# Variants of a minibinder against a Microbulbifer STAS domain-containing protein

Target, a STAS domain-containing protein from Microbulbifer (possibly one domain of it): MQSGQIMVGDHQGIYVVKLVGDVRLNLCTSFDNFIDKMFSHSDFHGVVFDMHDAEGVDSTTLGLMAKIAFRCEASNGSKPVVLCEDRGLIHLLDSMGFEELMEISGDADNDAYQASPAPLQCHAPDEHSAREMVLEAHKVLMSMNEQNKETFRDLVHALETEHAAKSHSDSAQKSAASH

Starting minibinder, 63 residues: MPELNALQKNPNAILTDVSVVKDKDGNPYVAYEFILEKDGKLYRVILYYDYDDELQDVEIEEL

The predicted pose of the binder on its target:
């Protein structure tokens, strides 16, 4: 099984997030910490998502990428640039409406960023933190457009019901947050 | 994508993930993962679609 990796770096206020392999939820806690670091600097200029070596991504990771895009807009009106040649990854991004938030480049070999990204240290999140990240990421996806809202409404409702305390149902069938 | 549409309309099924994955031969898929309750049991169901929206595989595991 190919495990995923997130590599990060920065140069002169341009932050690079490189996704390698099959990027999954268990990497997201370290990624969230890097997001906070990225936007804590006054010289922030922009973000590049390098997906040239990505083999897969899940919707939680996509939600965190969307979170970054919203923060870029709020910070200085910039849009992240996504470097991706993989038709499936581009299709997934387009289907969720990412073209409105990011500039997706079809020529991932052509970007001139100067950062030398290095692996993020992975820390396995506890179950509660993982659920919070899944919940937050999918709420961000839902906020992007009506189609995403409909797609993820039931998942978010189930997670909010479990998180906020037990609903009127004791059924484990309604708990859909774990992997 | 009639299989996906049927599960999304099923009140006992909850979509839990959408991802892009590749098999060992490098064939790419969009994977839709559901938790399904049926007859008192829980199942993890994964639908694998190719880029032309044709269903290529289904994975079912009782939880």
């Amino acid at each position: 099984m190919q495990s995923g990796q997130i590599m990060v770096g920065d140069h002169q206020g341009i932050y690079v997030v490189k996704l390698v392999g099959d990027v999954r939820l268990n990497l997201c806690t370290s990624f969230d910490n890097f997001i906070d670091k990225m936007f804590s600097h006054s010289d922030f200029h922009g973000v590049v998502f390098d997906m040239h070596d990505a083999e897969g991504v899940d919707s939680t990771t996509l939600g965190l990428m969307a979170k970054i895009a919203f923060r870029c807009e709020a910070s200085n009106g910039s849009k992240p640039v996504v470097l991706c040649e993989d038709r499936g990854l581009i299709h997934l991004l387009d289907s969720m409406g990412f073209e409105e938030l990011m500039e997706i480049s079809g020529d991932a070999d052509n970007d001139a960023y100067q950062a030398s990204p290095a692996p993020l240290q992975c820390h396995a999140p506890d179950e509660h933190s993982a659920r919070e990240m899944v919940l937050e990421a999918h709420k961000v996806l839902m906020s992007m457009n009506e189609q995403n809202k409909e797609t993820f409404r039931d998942l978010v409702h189930a997670l909010e019901t479990e998180h906020a305390a037990k609903s009127h149902s004791d059924s484990a069938q309604k708990s859909a947050a774990s992997h | 994508m009639p299989e996906l549409n049927a599960l999304q309309k099923n009140p006992n099924a909850i979509l839990t993930d959408v991802s892009v994955v590749k098999d060992k031969d490098g064939n790419p898929y969009v994977a839709y993962e559901f938790i399904l309750e049926k007859d008192g049991k829980l199942y993890r169901v994964i639908l694998y679609y190719d880029y032309d929206d044709e269903l290529q595989d289904v994975e079912i595991e009782e939880l």

The binder's first strand runs along the target, pairing backbones with target Val57 and Ser59. The site combines charged target residues (Arg24, Asp58, Asp86) with hydrophobic ones on helices (Leu89, Leu92, Met96, Phe152, Leu155). All structures and outcomes here come from computation, not measurement. Each variant is made from and compared with the current lead, initially the starting design.

1. Is Ser19Asn a gain, a loss or a wash? Prediction: a loss. Binder Ser19, on the first strand, rests against target Asp58. With asparagine the binder cannot be placed reliably, so the cause is uncertain, though a larger side chain may fit poorly beside the paired backbones.

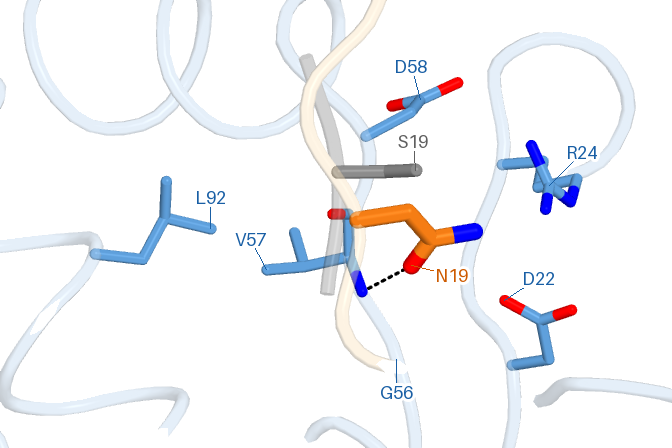
Ser19Asn is shown with target Arg24, Val57 and Asp58, with the old side chain gray, the new one orange and target residues blue. Each close-up shows one of several predicted models, with close polar atoms joined by dashes; the text goes by what most predictions agree on, which may be fewer bonds.

2. Is the binder worse after Leu42Pro? Prediction: no, it is expected to bind about the same. Binder position 42 lies on the third strand, where neither residue keeps contact with the target. Proline often disrupts strands, but no penalty shows here, and the current lead is unchanged.

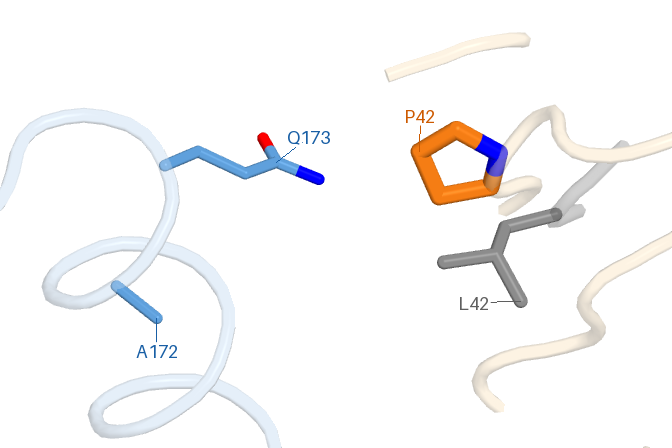
Leu42Pro is shown with target Ala172 and Gln173.

3. With Glu37His swapped in, does the binder hold the target any differently? Prediction: not really; the computed hold is much as before. Binder Glu37, on the second strand, has no lasting target contact to lose. The variant's placement is uncertain, however, so the tie says little about histidine. Glu37 stays.

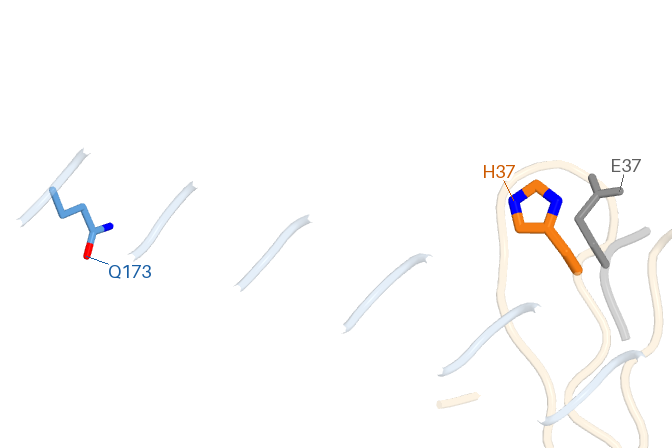
Glu37His is shown with target Gln173.

4. Would Leu42Glu make a stronger or a weaker candidate? Prediction: neither; it seems equivalent. Like leucine, glutamate at binder position 42 stays out of the interface, which probably explains why the added negative charge matters little. The edit is not kept.

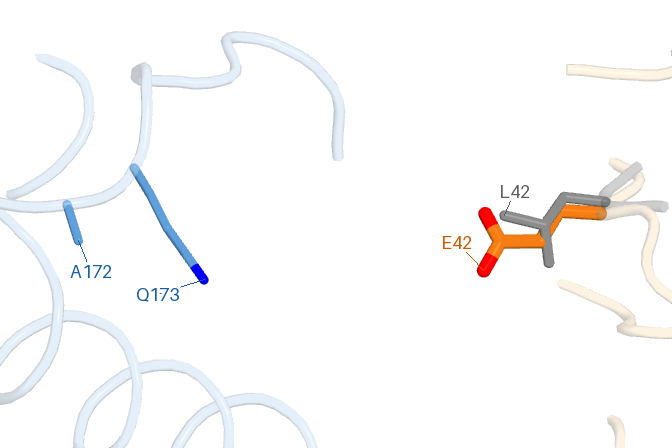
Leu42Glu is shown with target Ala172 and Gln173.

5. A quick check on Asp17Tyr: gain, loss or wash? Prediction: loss. Binder Asp17, on the first strand, forms a salt bridge with target Arg24 and hydrogen bonds with target Ser59, despite lying near the like-charged target Asp58. The variant has no dependable bound structure, but a bulky, neutral ring plausibly cannot replace those polar contacts.

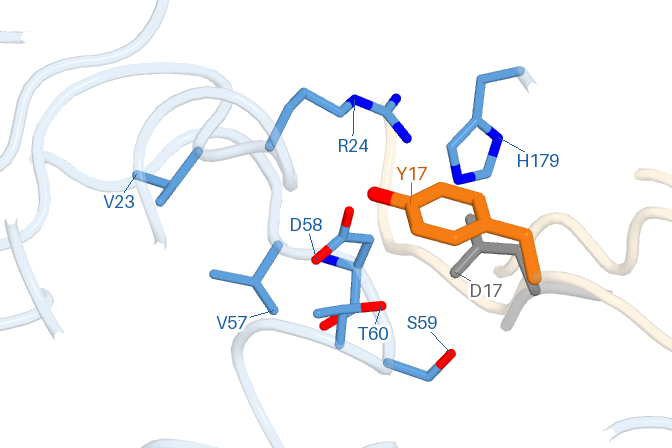
Asp17Tyr, laid onto the earlier design's pose, is shown with target Arg24, Asp58 and Ser59.

6. Is the binder worse after Leu15Tyr + Val20Gln + Glu33Ile? Prediction: yes, it is expected to bind worse. In the current lead, binder Leu15 only grazes the target and Glu33 makes no regular contact, while Val20 nestles against target Gly88, Leu89 and Leu92. A polar glutamine on that hydrophobic patch is the likeliest problem, but the edits are not separated and the new contacts are unclear.

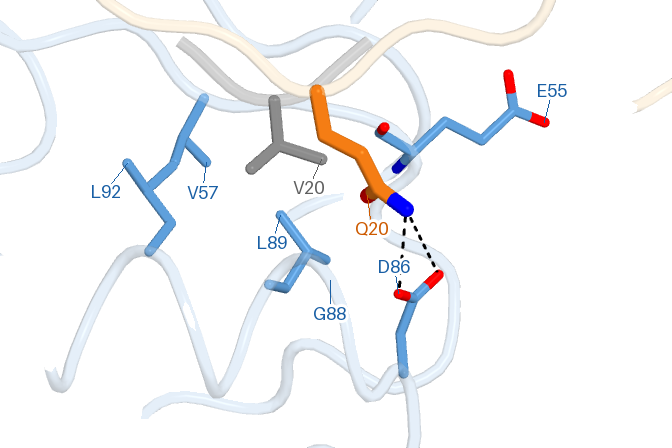
Val20Gln is shown with target Gly88, Leu89 and Leu92.

7. Does swapping in Leu42Lys change the hold on the target? Prediction: not really, so Leu42 stays. Lysine also finds no stable partner on the target. Binder position 42 appears indifferent to a positive charge, a negative charge or proline.

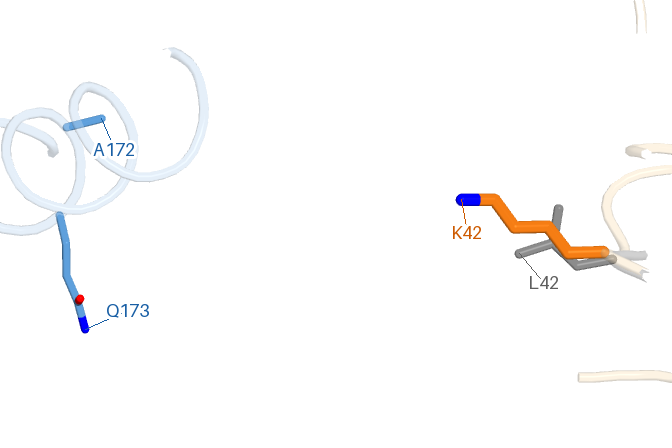
Leu42Lys is shown with target Ala172 and Gln173.

8. Would Pro28Ser be a stronger or a weaker candidate? Prediction: stronger, it seems. Binder Pro28, on the second strand, does not consistently reach the target, whereas serine hydrogen bonds to target Asp86. Binder Tyr51 also shifts its packing from target Gly88 to His91. The new bond probably helps, and removing proline may ease the strand. This variant becomes the current lead.

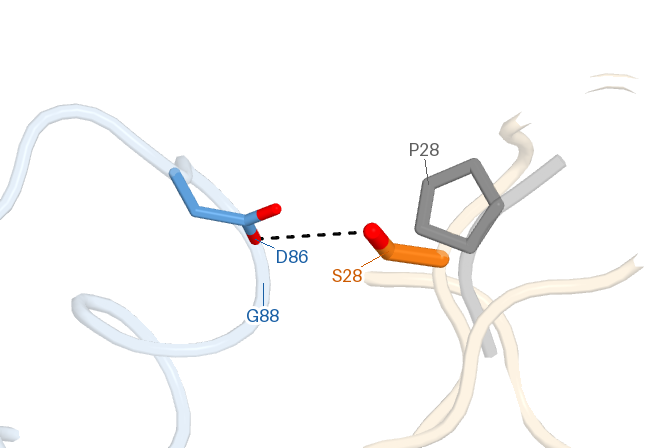
Pro28Ser is shown with target Asp86 and Gly88.

9. Is Asp17Pro + Ser19Lys + Lys22Glu a gain, a loss or a wash? Prediction: a large loss. In the current lead, binder Asp17 hydrogen bonds to target Ser59, binder Ser19 meets target Asp58, and binder Lys22 forms a salt bridge with target Asp86. No trustworthy complex emerges for the variant. Proline may distort the pairing strand and glutamate may repel target Asp86, but no single edit can be blamed.

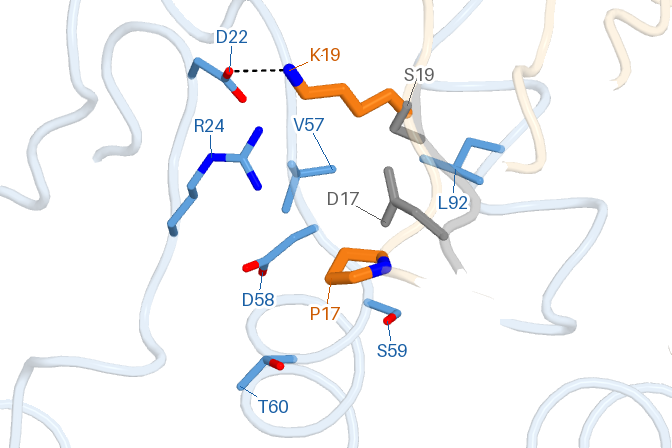
Asp17Pro and Ser19Lys are shown with target Arg24, Asp58 and Ser59.

10. Does Val18Tyr leave the binder worse than the current lead? Prediction: yes, its computed binding is far worse. Binder Val18 pairs its backbone with target Ser59 and tucks its side chain against target Met96 and Phe152. Tyrosine may be too large for that space and push the backbones apart, though the variant yields no reliable placement to confirm this.

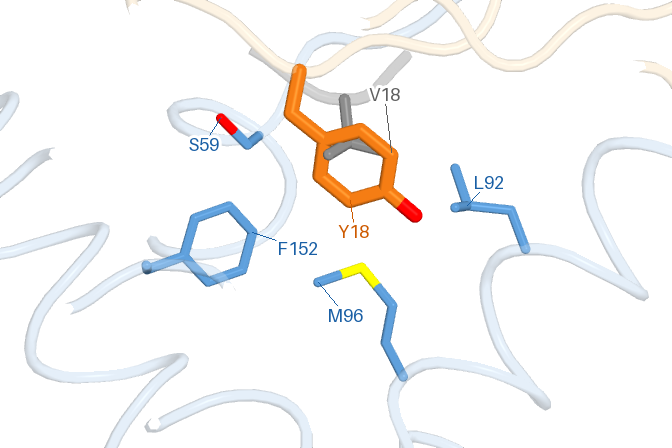
Val18Tyr is shown with target Ser59, Leu92, Met96 and Phe152.

11. With Gln8Leu, does the binder hold on any differently? Prediction: not really. Binder Gln8, on the first helix, brushes target Thr151 and Asp154, and leucine brushes only Thr151. Elsewhere, binder Val30 meets target Leu92 and binder Asp53 hydrogen bonds to target His91, with no evident benefit. The current lead stands.

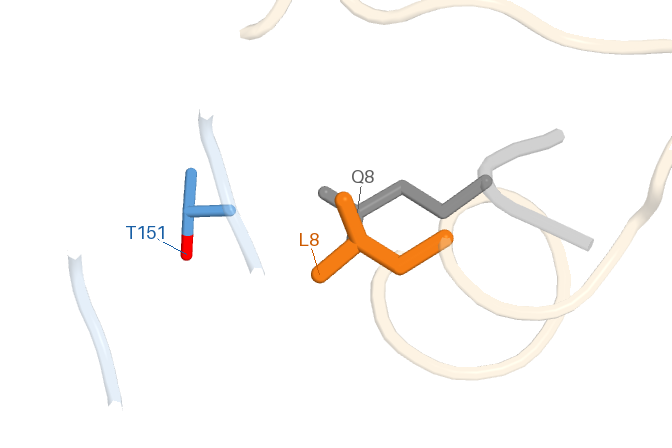
Gln8Leu is shown with target Thr151.

12. Would Val18Ile + Val30Ile + Tyr51Asn be a stronger or a weaker candidate? Prediction: far stronger, it seems. Binder Ile18 keeps the backbone bonds to target Ser59 and the contact with Phe152, though not with Met96. On the second strand, binder Ile30 presses against target His91 and Leu92, which valine scarcely reaches. Binder Asn51, in a loop, only skims target Arg87 and His91, where tyrosine packs. Binder Val20, Val21 and Asp53 gain contacts with target Gly56, Met1 and His91, respectively. A snugger hydrophobic fit may explain the result, but the credit belongs to the set, and all three edits enter the current lead.

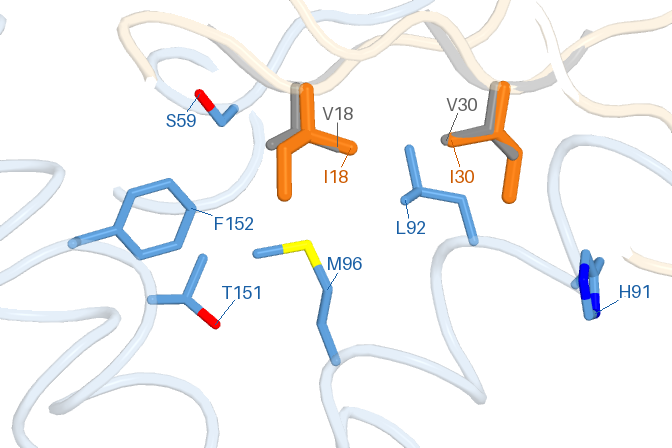
Val18Ile and Val30Ile are shown with target Ser59, His91, Leu92 and Phe152.

13. A quick check on Val20Trp: gain, loss or wash? Prediction: gain. Binder Val20 touches target Gly56, Gly88, Leu89 and Leu92. Tryptophan keeps the backbone pairing with target Val57, spreads across target Ala54 through Val57, Asp86 and Leu89, and hydrogen bonds to Asp86. Binder Lys22 trades its salt bridge with target Asp86 for a backbone bond with target Glu55, while binder Ile18 and Ser28 engage target Met96 and Asp86, respectively. The broad ring seems to suit this partly polar surface, even though binder Val21 and Ile30 let go of target Met1 and His91. Trp20 is carried forward.

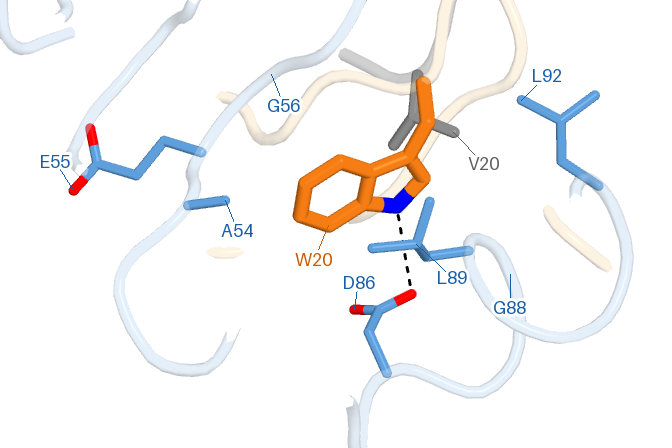
Val20Trp is shown with target Ala54, Glu55, Gly56, Asp86 and Leu89.

14. Is the binder worse after Trp20Phe? Prediction: no, it is expected to bind about the same. Phenylalanine covers much of the same surface without hydrogen bonding to target Asp86. Binder Lys22 regains its salt bridge to that residue, and binder Ile30 returns to target His91. Aromatic packing may matter more than the ring's hydrogen bond, or the restored contacts may compensate. Trp20 stays.

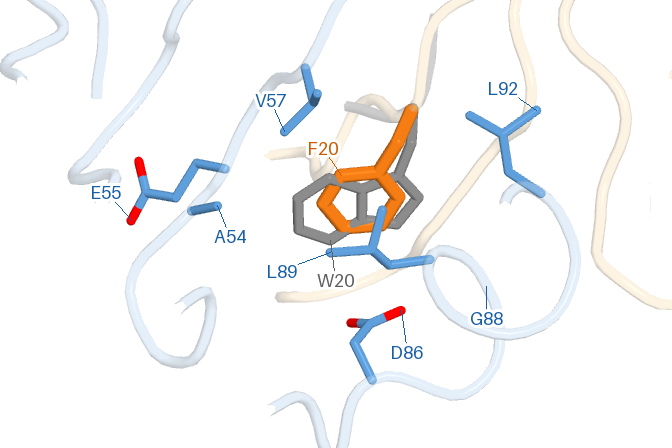
Trp20Phe is shown with target Glu55, Val57, Asp86, Gly88 and Leu89.

15. If Trp20Arg is swapped in, does the hold change? Prediction: yes, the modelled hold weakens. Arginine forms a salt bridge with target Asp86, hydrogen bonds to the backbone of target Glu55 and still touches Leu89. However, most of the ring's packing disappears, as do the bonds from binder Lys22 to target Glu55 and from binder Ser28 to target Asp86. The charge pair apparently cannot make up the difference.

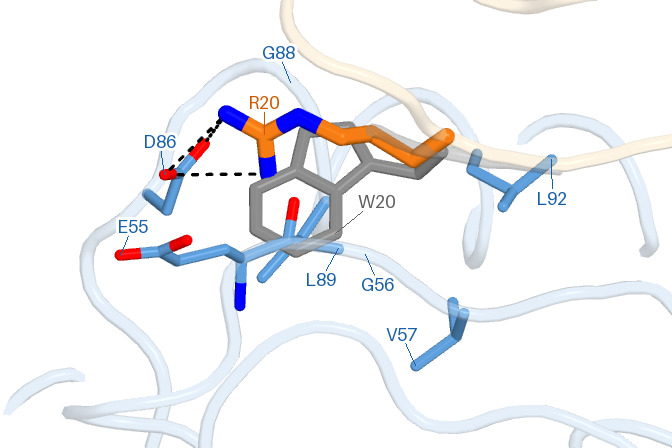
Trp20Arg is shown with target Glu55, Val57, Asp86 and Leu89.

16. Would Ile18His + Ser19Tyr + Asn51Trp be a stronger or a weaker candidate? Prediction: weaker, it seems. Binder His18 touches target Leu92 instead of Met96 and keeps Phe152, binder Tyr19 still meets target Asp58, and binder Trp51 adds packing against target Arg87 and His91. Meanwhile, binder Ile14 and Thr16 leave target Leu155, and binder Asp17 loses its salt bridge to target Arg24. A polar ring at position 18 or extra bulk at 19 may displace the strand, but the three edits' effects cannot be separated.

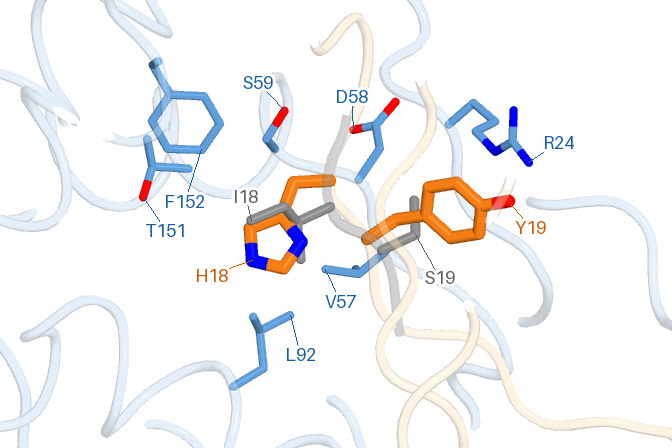
Ile18His and Ser19Tyr are shown with target Asp58, Ser59, Leu92 and Phe152.

17. Is Ile18Met + Ser19Tyr + Ser28Arg a gain, a loss or a wash? Prediction: a large loss. Binder Met18 and Tyr19 keep their predecessors' partners, and binder Arg28 replaces a hydrogen bond to target Asp86 with a salt bridge. Binder Ile14 and Thr16 again leave target Leu155, with Ile14 also moving from target Asp154 to Ala158, while binder Leu15 settles against target Thr151 and Phe152. This suggests a shifted strand, but the contacts do not explain the size of the loss.

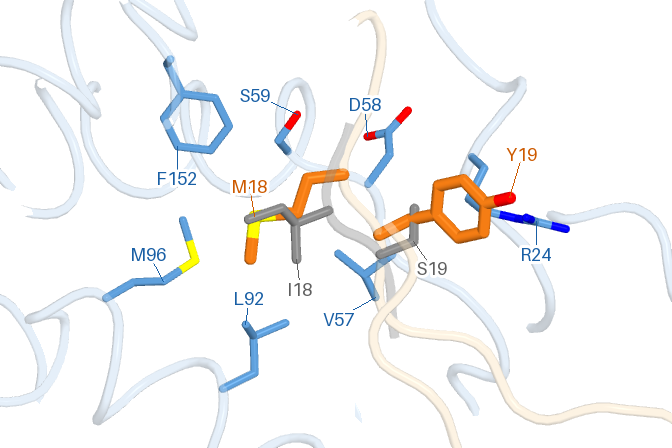
Ile18Met and Ser19Tyr are shown with target Asp58, Ser59, Met96 and Phe152.

The best design overall is variant 13, which carries Val18Ile + Val20Trp + Pro28Ser + Val30Ile + Tyr51Asn. It is predicted to bind far better than the start, and its interface is modelled with confidence.

Its sequence: MPELNALQKNPNAILTDISWVKDKDGNSYIAYEFILEKDGKLYRVILYYDNDDELQDVEIEEL

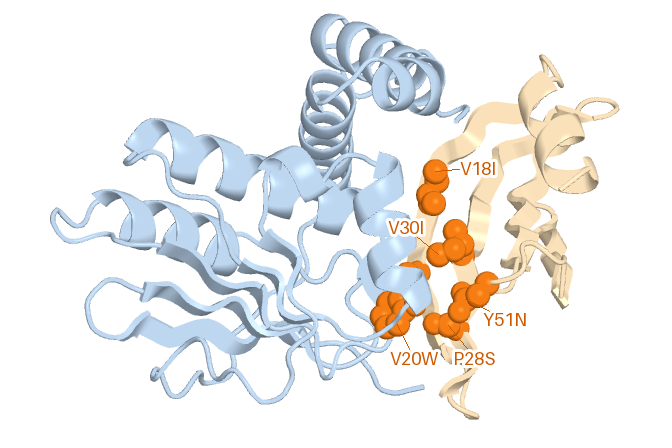
The final complex is shown with the target pale blue, the binder pale orange and the side chains that differ from the start as orange spheres.

What does this target want from a binder? The predictions favor a first strand that pairs backbones with target Glu55, Val57 and Ser59, while binder Ile14 and Thr16 stay against target Leu155. Along that strand they favor aspartate at 17 for target Arg24 and Ser59, a branched hydrophobic residue at 18 for target Met96 and Phe152, a small serine at 19, and tryptophan or phenylalanine at 20. On the second strand they favor serine at 28 for target Asp86 and isoleucine at 30 for target Leu92, although Ile30 is tested only together with Ile18 and Asn51.

In the binder, the predictions argue against tyrosine at 17 or 18, asparagine at 19 and arginine at 20. Evidence against proline at 17, histidine or methionine at 18, lysine or tyrosine at 19, glutamine at 20, glutamate at 22 and arginine at 28 comes only from combined edits. A new salt bridge to target Asp86 does not ensure a predicted gain, and the edits tried at binder positions 8, 37 and 42 make little difference.